The binder covered a mixed surface on its target, a HEPN domain-containing protein: a helical stretch bearing a cluster of glutamates, a largely hydrophobic patch beside them, and a loop leading into another helix.

Target sequence: MKEAELLNERSKKFLKEAEDDIKKGFWDLAAFHLEQALQLKLKFLLAKKIGYFSKTHLLSELLREVKKVFPSLSKSLLKEKEKVEELELAYTGARYLPIKYSKEDVKKLLEFVKKAFREVEKHEG

Starting binder sequence: SRSEARMRGLSPRGQRLYREFRAGAREYHRYQARSQRSPRAKRLSRRYLRKVLDIAEENPQLAEVFVELAAEEDEAARRAQ

This is the structural model for those sequences.
């Protein structure tokens, strides 16, 4: 329970950091922080509702775990599969090569992550 | 050069994987530059990015070397310009 709430607090902090990055024009950093926000939010949901989560860094794997418990949530988020893939690549690829994002791309990712936060919050309670 | 010497220290398999890693990264950037105006270019950029990441994640110890080699090659190319 305390560990789950720490994940949630950190997820919200990453979302705020991404919004600040966007204001400063740091598109690539914003994309990375948006991925971190969503990753931690999904881990929070799993930790809170079933007491554990995979230690994966892959959003696709986390969404497969979410599907087992909250299939409608996982289905809703995967309607925008390309955005899930873009976020996953922002995290997994940054170590190996420079990945570039435009302002338009990042704004769309921000709206997707905000929507995902609202949908997760409907299931956490 | 330092990057050439380090690459020669890789096994034949490691050298082939490095060339694939670098070729994939070059194709990613080529198509990413056009992705705003071409849905096909966007799909190709993601496909090549996935190929690069698959190589790196399937070979994590080599991937650390690959990142360093790539940085050295990019620096050398920048100096030549």
């Amino acid at each position: 329970m305390k560990e789950a709430e720490l994940l949630n607090e950190r997820s919200k902090k990453f979302l705020k950091e991404a919004e600040d990055d966007i204001k400063k024009g740091f598109w690539d950093l914003a994309a990375f922080h948006l991925e971190q926000a969503l990753q931690l939010k999904l881990k929070f949901l799993l930790a809170k509702k079933i007491g554990y989560f995979s230690k994966t860094h892959l959003l696709s794997e986390l969404l497969r775990e979410v599907k087992k418990v909250f299939p409608s949530l996982s289905k809703s988020l995967l309607k925008e599969k390309e955005k899930v893939e873009e976020l996953e690549l922002a995290y997994t690829g940054a170590r190996y090569l420079p990945i570039k994002y435009s302002k338009e791309d990042v704004k769309k990712l921000l709206e997707f992550v905000k929507k995902a936060f609202r949908e997760v919050e409907k299931h956490e309670g | 050069s330092r990057s050439e010497a380090r690459m020669r220290g890789l096994s034949p398999r490691g050298q082939r994987l490095y060339r694939e890693f670098r070729a994939g990264a070059r194709e990613y950037h080529r198509y990413q530059a056009r992705s705003q105006r071409s849905p096909r270019a966007k799909r190709l950029s993601r496909r090549y990015l996935r190929k690069v990441l698959d190589i790196a994640e399937e070979n994590p110890q080599l991937a650390e070397v690959f990142v360093e080699l790539a940085a050295e090659e990019d620096e050398a190319a920048r100096r030549a310009q």

The starting minibinder, 81 residues long, set its third helix against the target's Leu89, Thr92, Gly93, Tyr96, Leu97 and Ile99, with salt bridges to nearby acidic residues. Its second helix followed the target loop from Pro98 to Ser102, and its fourth reached the target's Tyr96.

All structures and binding outcomes here were computed, and none was measured. Each candidate was made by mutating the best binder so far, called the parent, and was compared with it.

## Candidate 1: Leu49→Phe + Leu53→Tyr + Ala63→Leu

The binder's Leu49 lay against the target's Leu89, Leu97 and Ile99. Leu53 met target residues Leu89, Thr92, Gly93 and Tyr96, and Ala63 also touched that tyrosine. With the three mutations introduced, the prediction was looser binding. No reliable bound structure emerged. Every replacement added bulk, so crowding was plausible, though no single mutation could be blamed.

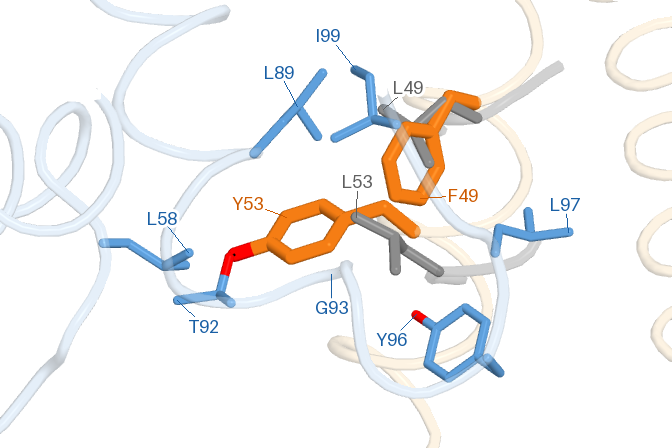
Leu53→Tyr and Leu49→Phe near target Leu89, Tyr96, Leu97 and Ile99, with old side chains gray, new ones orange and target residues blue. Here and below, any dashes link polar atoms that lie close in one sampled model; a bond that most other predictions lack is treated as absent in the text.

## Candidate 2: Val67→Ile

Val67, on the binder's fourth helix, rested against the target's Tyr96. The predicted effect on affinity was detrimental, and the binder's placement became uncertain. Isoleucine is only one carbon larger than valine, which suggested little spare room beside the tyrosine ring.

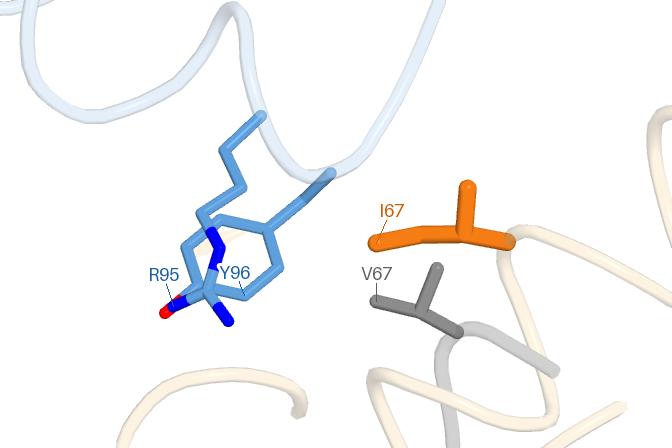
Val67→Ile beside target Arg95 and Tyr96.

## Candidate 3: Ser3→Tyr + Val67→Leu + Ala77→Lys

The binder's Ser3 and Ala77 had no lasting contact with the target, while Val67 touched target Tyr96. In the model, these mutations rendered the binder less sticky, without a dependable docking arrangement. A second larger residue at position 67 fitted the idea of limited space, although the other mutations could have contributed.

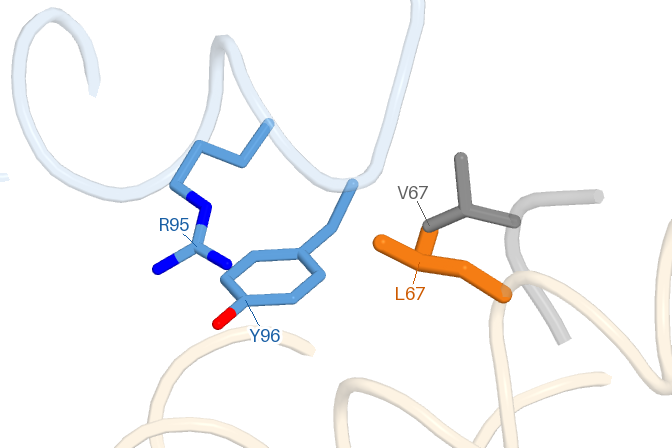
Val67→Leu near target Arg95 and Tyr96.

## Candidate 4: Lys42→Met + Glu57→Trp + Glu64→Met

The binder's Lys42 formed salt bridges with the target's Glu86 and Asp105. Glu57 grazed target Thr92, and Glu64 made no steady contact. Introducing this set gave looser predicted binding, and the complex could not be modelled with confidence. Methionine cannot replace lysine's charge, so lost salt bridges were one possible cause and the bulky tryptophan another.

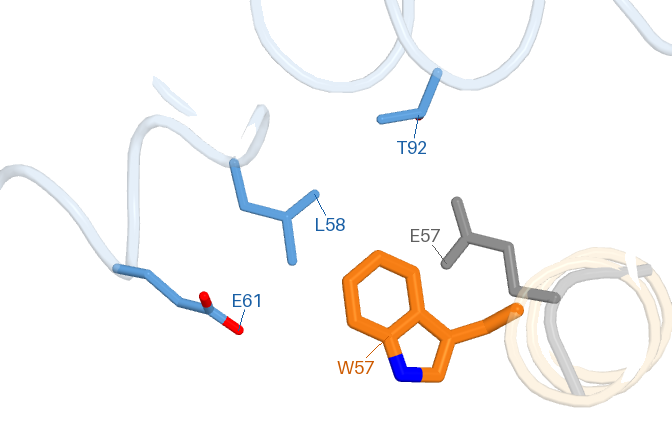
Glu57→Trp, laid onto the parent's pose, near target Leu58, Glu61 and Thr92.

## Candidate 5: Leu53→Ile

The binder's Leu53 sat in the middle of the patch, on the target's Leu89, Thr92, Gly93 and Tyr96. The predicted effect on affinity was strongly beneficial, and this candidate became the parent.

Ile53 kept the contacts with target Thr92, Gly93 and Tyr96. Elsewhere, binder Arg46 settled against target Leu89, and binder Gln36 gained a hydrogen bond to target Asp105. Binder His29 exchanged packing on target Pro98 for a hydrogen bond to its backbone, while binder Ala63 left target Tyr96. Isoleucine has the same atoms as leucine but branches closer to the backbone. That shape may have suited the shallow surface at the target's glycine, letting the whole binder seat differently.

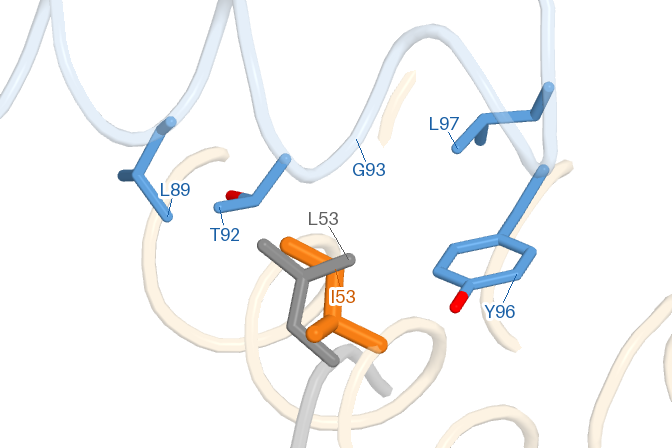
Leu53→Ile among target Leu89, Thr92, Gly93, Tyr96 and Leu97.

## Candidate 6: Phe21→Met + Lys42→Met + Leu49→Tyr

In the new parent, Phe21 touched target Tyr96, Lys42 paired with target Glu86 and Asp105, and Leu49 covered target Leu89, Leu97 and Ile99. Together the mutations made the modelled binder far less sticky, leaving its position unresolved. Removing a charge and forcing a large ring onto the aliphatic patch could each have hurt, as could losing the phenylalanine.

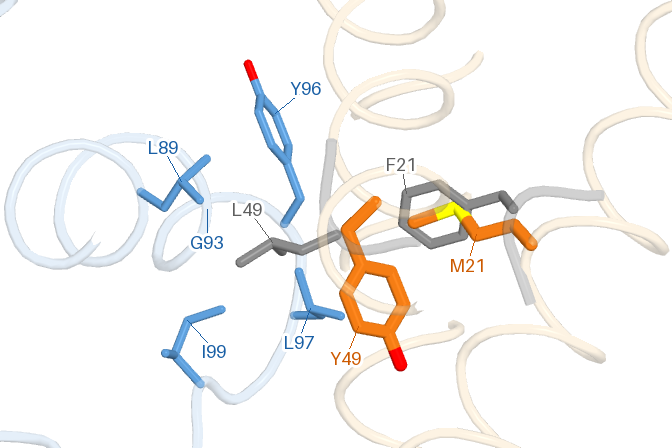
Leu49→Tyr and Phe21→Met, laid onto the parent's pose, near target Leu89, Tyr96, Leu97 and Ile99.

## Candidate 7: Arg46→Lys + Arg50→Lys + Ala56→Leu

The binder's Arg46 made salt bridges to the target's Glu85 and Glu86 and leaned on its Leu89. Arg50 brushed target Glu88 and Leu89, and Ala56 touched target Tyr96. With these mutations in place, much looser binding was predicted, and no trustworthy complex resulted. Preserving charge was not enough: lysine's shorter reach may have mattered, or leucine may have crowded the tyrosine.

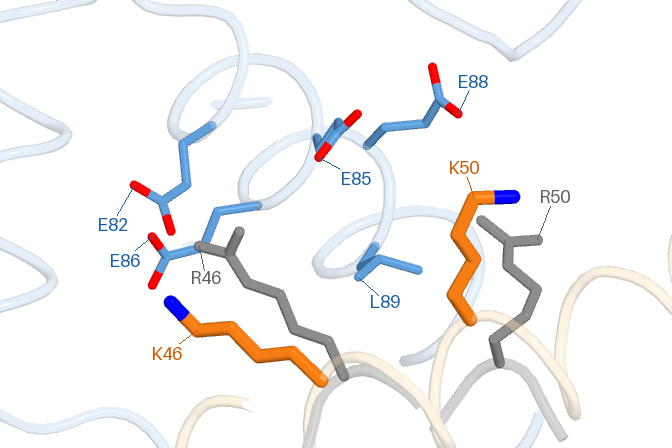
Arg46→Lys and Arg50→Lys facing target Glu82, Glu85, Glu86, Glu88 and Leu89.

## Candidate 8: Val52→Trp

The binder's Val52 lay against the target's Leu97. The computed effect on affinity was severely detrimental, with no settled binding mode. Tryptophan is far larger than valine and probably could not fit without displacing the target contact or disturbing the binder's own helices.

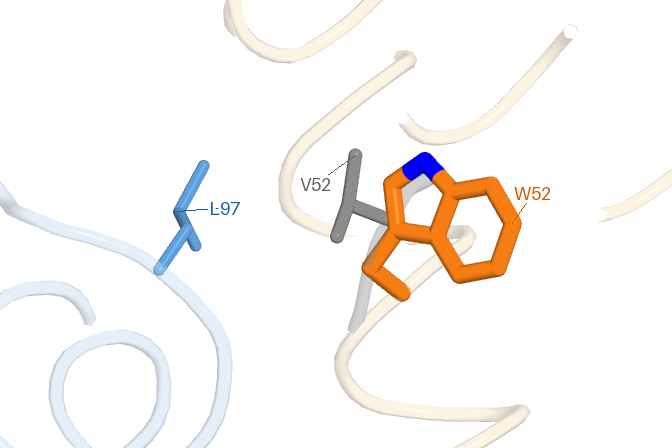
Val52→Trp, laid onto the parent's pose, beside target Leu97.

## Candidate 9: Arg46→Met + Glu75→Ala + Arg78→Lys

The binder's Arg46 paired with target Glu85 and Glu86 and touched target Leu89; Glu75 and Arg78 had no stable contacts. This combination rendered the binder stickier in the prediction, and all three mutations were carried forward.

Met46 gave up the salt bridges but packed against target Glu86 and Leu89, while Ala75 and Lys78 stayed clear. A flexible nonpolar chain may suit this border between acidic and hydrophobic surface, but methionine was not tested alone.

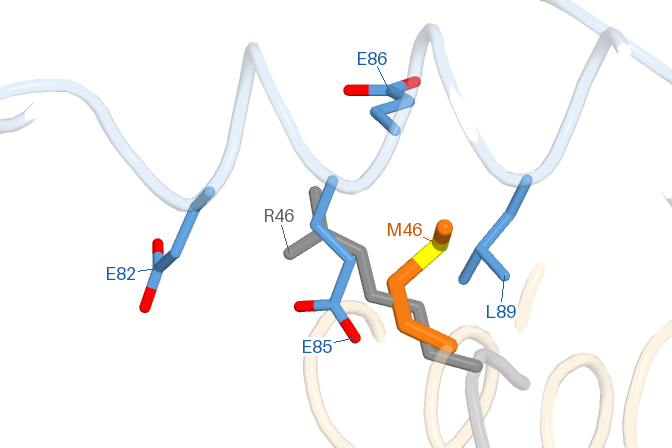
Arg46→Met near target Glu82, Glu85, Glu86 and Leu89.

## Candidate 10: Lys42→His + Ile53→Met + Glu57→Asp

The binder's Lys42 still bridged target Glu86 and Asp105. Ile53 met target Leu89, Thr92 and Gly93, and Glu57 now lay against target Tyr96. Introducing the three mutations loosened predicted binding greatly, and the binder could not be placed reliably. Histidine is mostly uncharged, methionine lacks isoleucine's branch, and aspartate is shorter than glutamate; any of these differences might have been responsible.

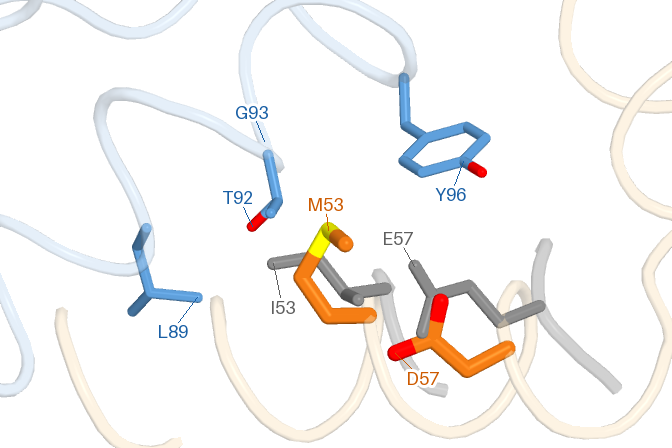
Ile53→Met and Glu57→Asp near target Leu89, Thr92, Gly93 and Tyr96.

## Candidate 11: Arg47→Lys

The binder's Arg47 had no steady partner on the target. Essentially no effect on affinity was expected from the calculation, and the parent was retained.

Lys47 made no lasting contact either, consistent with a tolerant position. Other contacts shifted without net benefit: binder Arg43 gained a salt bridge to target Glu82, binder Phe21 moved from target Tyr96 to Leu97, and binder Tyr28 let go of target Ile99 and Lys100.

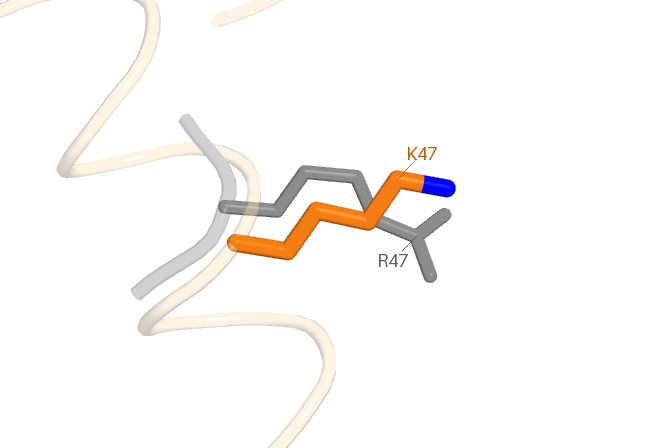
Arg47→Lys, with no target residue close enough to be drawn.

## Candidate 12: Ile53→Leu

The binder's Ile53 rested on the target's Leu89, Thr92 and Gly93. Restoring leucine rendered the modelled binder much less sticky.

Leu53 touched target Leu89, Gly93 and Tyr96, but not Thr92. Binder Phe21 lost target Tyr96, binder Met46 lost target Leu89, and binder His29 lost its hydrogen bond to the backbone of target Pro98. The reversal supported the inference that side-chain shape at position 53 influenced how the rest of the interface sat.

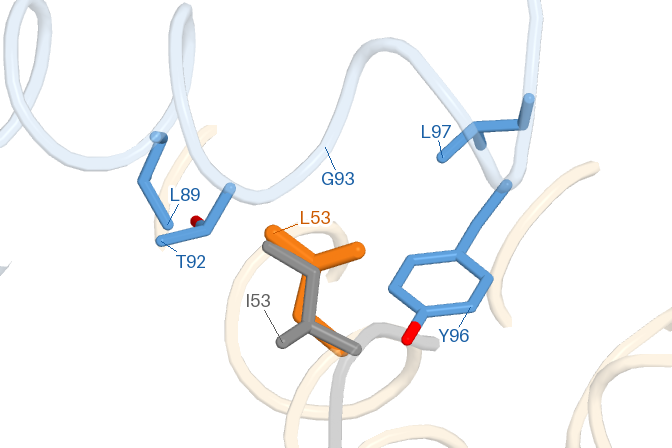
Ile53→Leu among target Leu89, Thr92, Gly93, Tyr96 and Leu97.

## Candidate 13: Met46→Arg + Ile53→Leu + Val67→Ile

The binder's Met46 touched target Glu86 and Leu89, and Ile53 touched target Leu89, Thr92 and Gly93. Val67 had adjoined target Tyr96 in the starting design. With all three replaced, the prediction was far looser binding and an uncertain structure. The mutations at 53 and 67 had each been unfavorable alone, so this said little about arginine at 46.

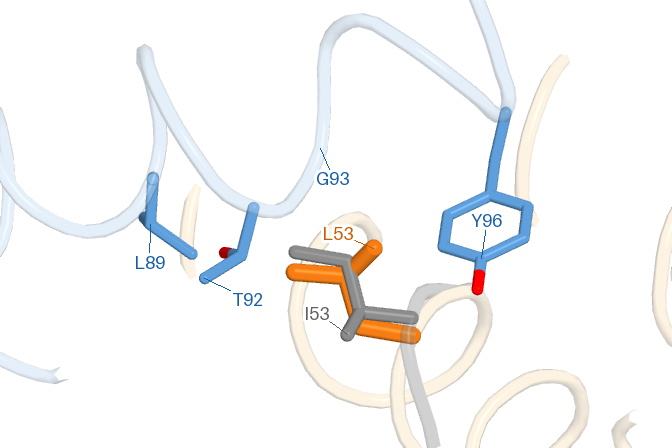
Ile53→Leu near target Leu89, Thr92, Gly93 and Tyr96.

## Candidate 14: Arg50→His

In this parent, the binder's Arg50 lay along the target's Leu89. The predicted effect on affinity was sharply detrimental, and no convincing complex formed. Histidine probably lacked both the length to cover that leucine and the dependable positive charge suited to the neighboring glutamates.

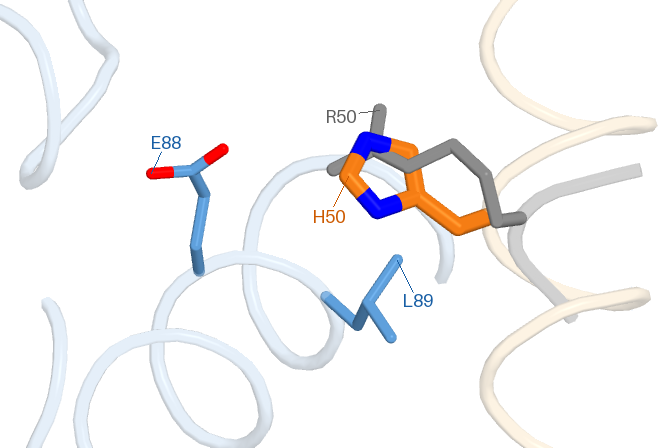
Arg50→His beside target Glu88 and Leu89.

## Candidate 15: Arg19→Asp + Arg47→Lys + Arg79→Ala

None of these three binder arginines held a steady contact with the target. The mutations rendered the binder stickier in the model, and this candidate became the parent.

The new side chains also stayed off the target. However, binder Ile53 and Ala70 gained contact with target Leu97, and binder Asp74 with target Pro98. Binder Phe21, Tyr28 and His29 lost interactions with target Tyr96, Ile99 and Pro98, respectively. Arg47→Lys had been neutral alone, which pointed toward the other mutations or the combination, but the contacts did not explain how they acted.

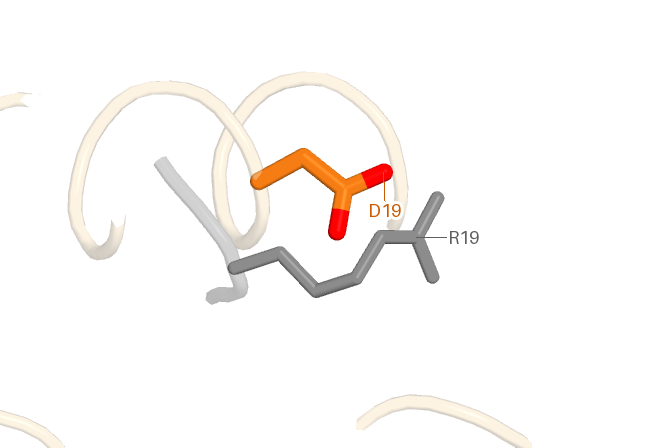
Arg19→Asp, with no target residue near enough to be shown.

## Candidate 16: His29→Ile

The binder's His29 now only skimmed the target's Lys100. Introducing isoleucine gave looser predicted binding.

Ile29 found no steady partner. Binder Tyr28 lost its hydrogen bond to the backbone of target Lys100, binder Gln32 lost its packing on that lysine, and binder Gln36 lost its packing on target Ser102. The binder's third helix gained contacts with target Leu89, Leu97 and Ile99, apparently too little to compensate. Histidine may have helped hold the second helix against the loop.

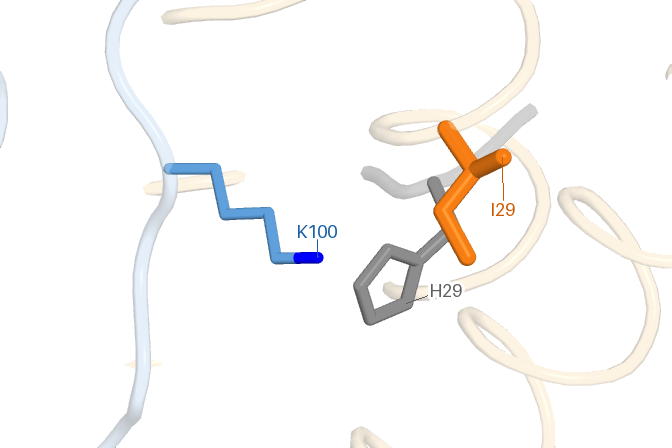
His29→Ile near target Lys100.

## Candidate 17: Ala5→Glu + Arg34→Gln + Val52→Ile

The binder's Ala5 and Arg34 had no lasting target contacts, and Val52 just reached target Leu97. The predicted effect on affinity was negligible, so the parent stayed.

Glu5 and Gln34 remained out of contact, and Ile52 likewise only grazed the leucine. Binder Gln36 lost hydrogen bonds to target Ser102 and Asp105, and binder Ile53 lost target Leu97, with no evident cost. Position 52 seemed to tolerate a small enlargement, unlike the jump to tryptophan.

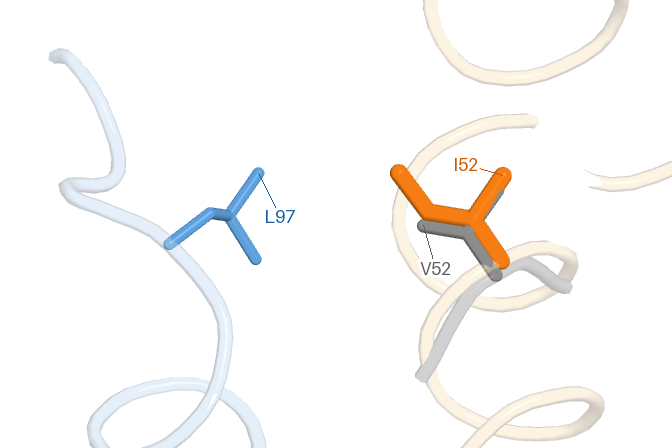
Val52→Ile beside target Leu97.

## What the target wants from a binder

The best design was candidate 15, carrying Arg19→Asp + Arg46→Met + Arg47→Lys + Leu53→Ile + Glu75→Ala + Arg78→Lys + Arg79→Ala. Its interface was modelled confidently, and it was predicted to bind far better than the starting design.

Final binder sequence: SRSEARMRGLSPRGQRLYDEFRAGAREYHRYQARSQRSPRAKRLSMKYLRKVIDIAEENPQLAEVFVELAAEEDAAAKAAQ

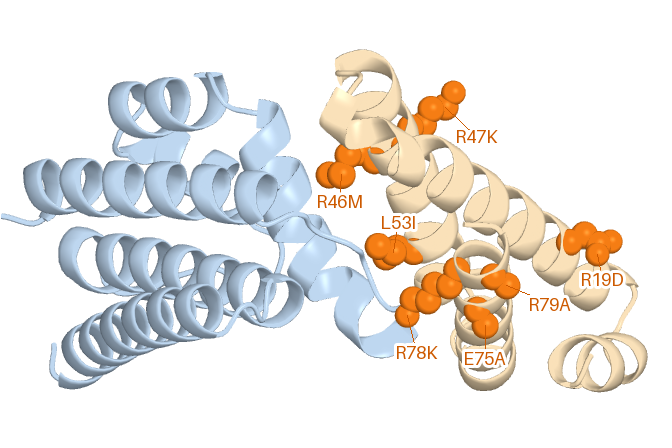
The whole final complex, with the target pale blue, the binder pale orange and side chains that differ from the start as orange spheres.

The predictions favored a closely fitted aliphatic center. The clearest preference was isoleucine at binder position 53, over the target's Leu89, Thr92, Gly93 and Leu97, with Leu49 alongside covering target Leu89, Leu97 and Ile99. Around target Tyr96, they favored keeping the binder's small Ala56 and Val67, with Glu57 supplying a hydrogen bond.

At the acidic edge, the favored design kept long, positive side chains: binder Lys42 for target Glu86 and Asp105, and binder Arg50 for target Glu85 and Glu88. Lys42 was only ever changed in combination, making its importance less certain. Position 46 accommodated nonpolar methionine, so not every salt bridge was needed.

Along the loop, the models favored polar partners. Binder Tyr28 hydrogen-bonded to the backbone of target Lys100, binder Gln32 and Asp74 engaged the same lysine, and binder Gln36 reached target Ser102 and Asp105.

The single mutations that the predictions argued against were leucine at binder position 53, isoleucine at 29 or 67, histidine at 50 and tryptophan at 52. Aromatic rings at 49 and leucine at 56 were also suspect, though tried only in combinations. Overall, the predictions favored matching the shape of this surface over adding hydrophobic bulk.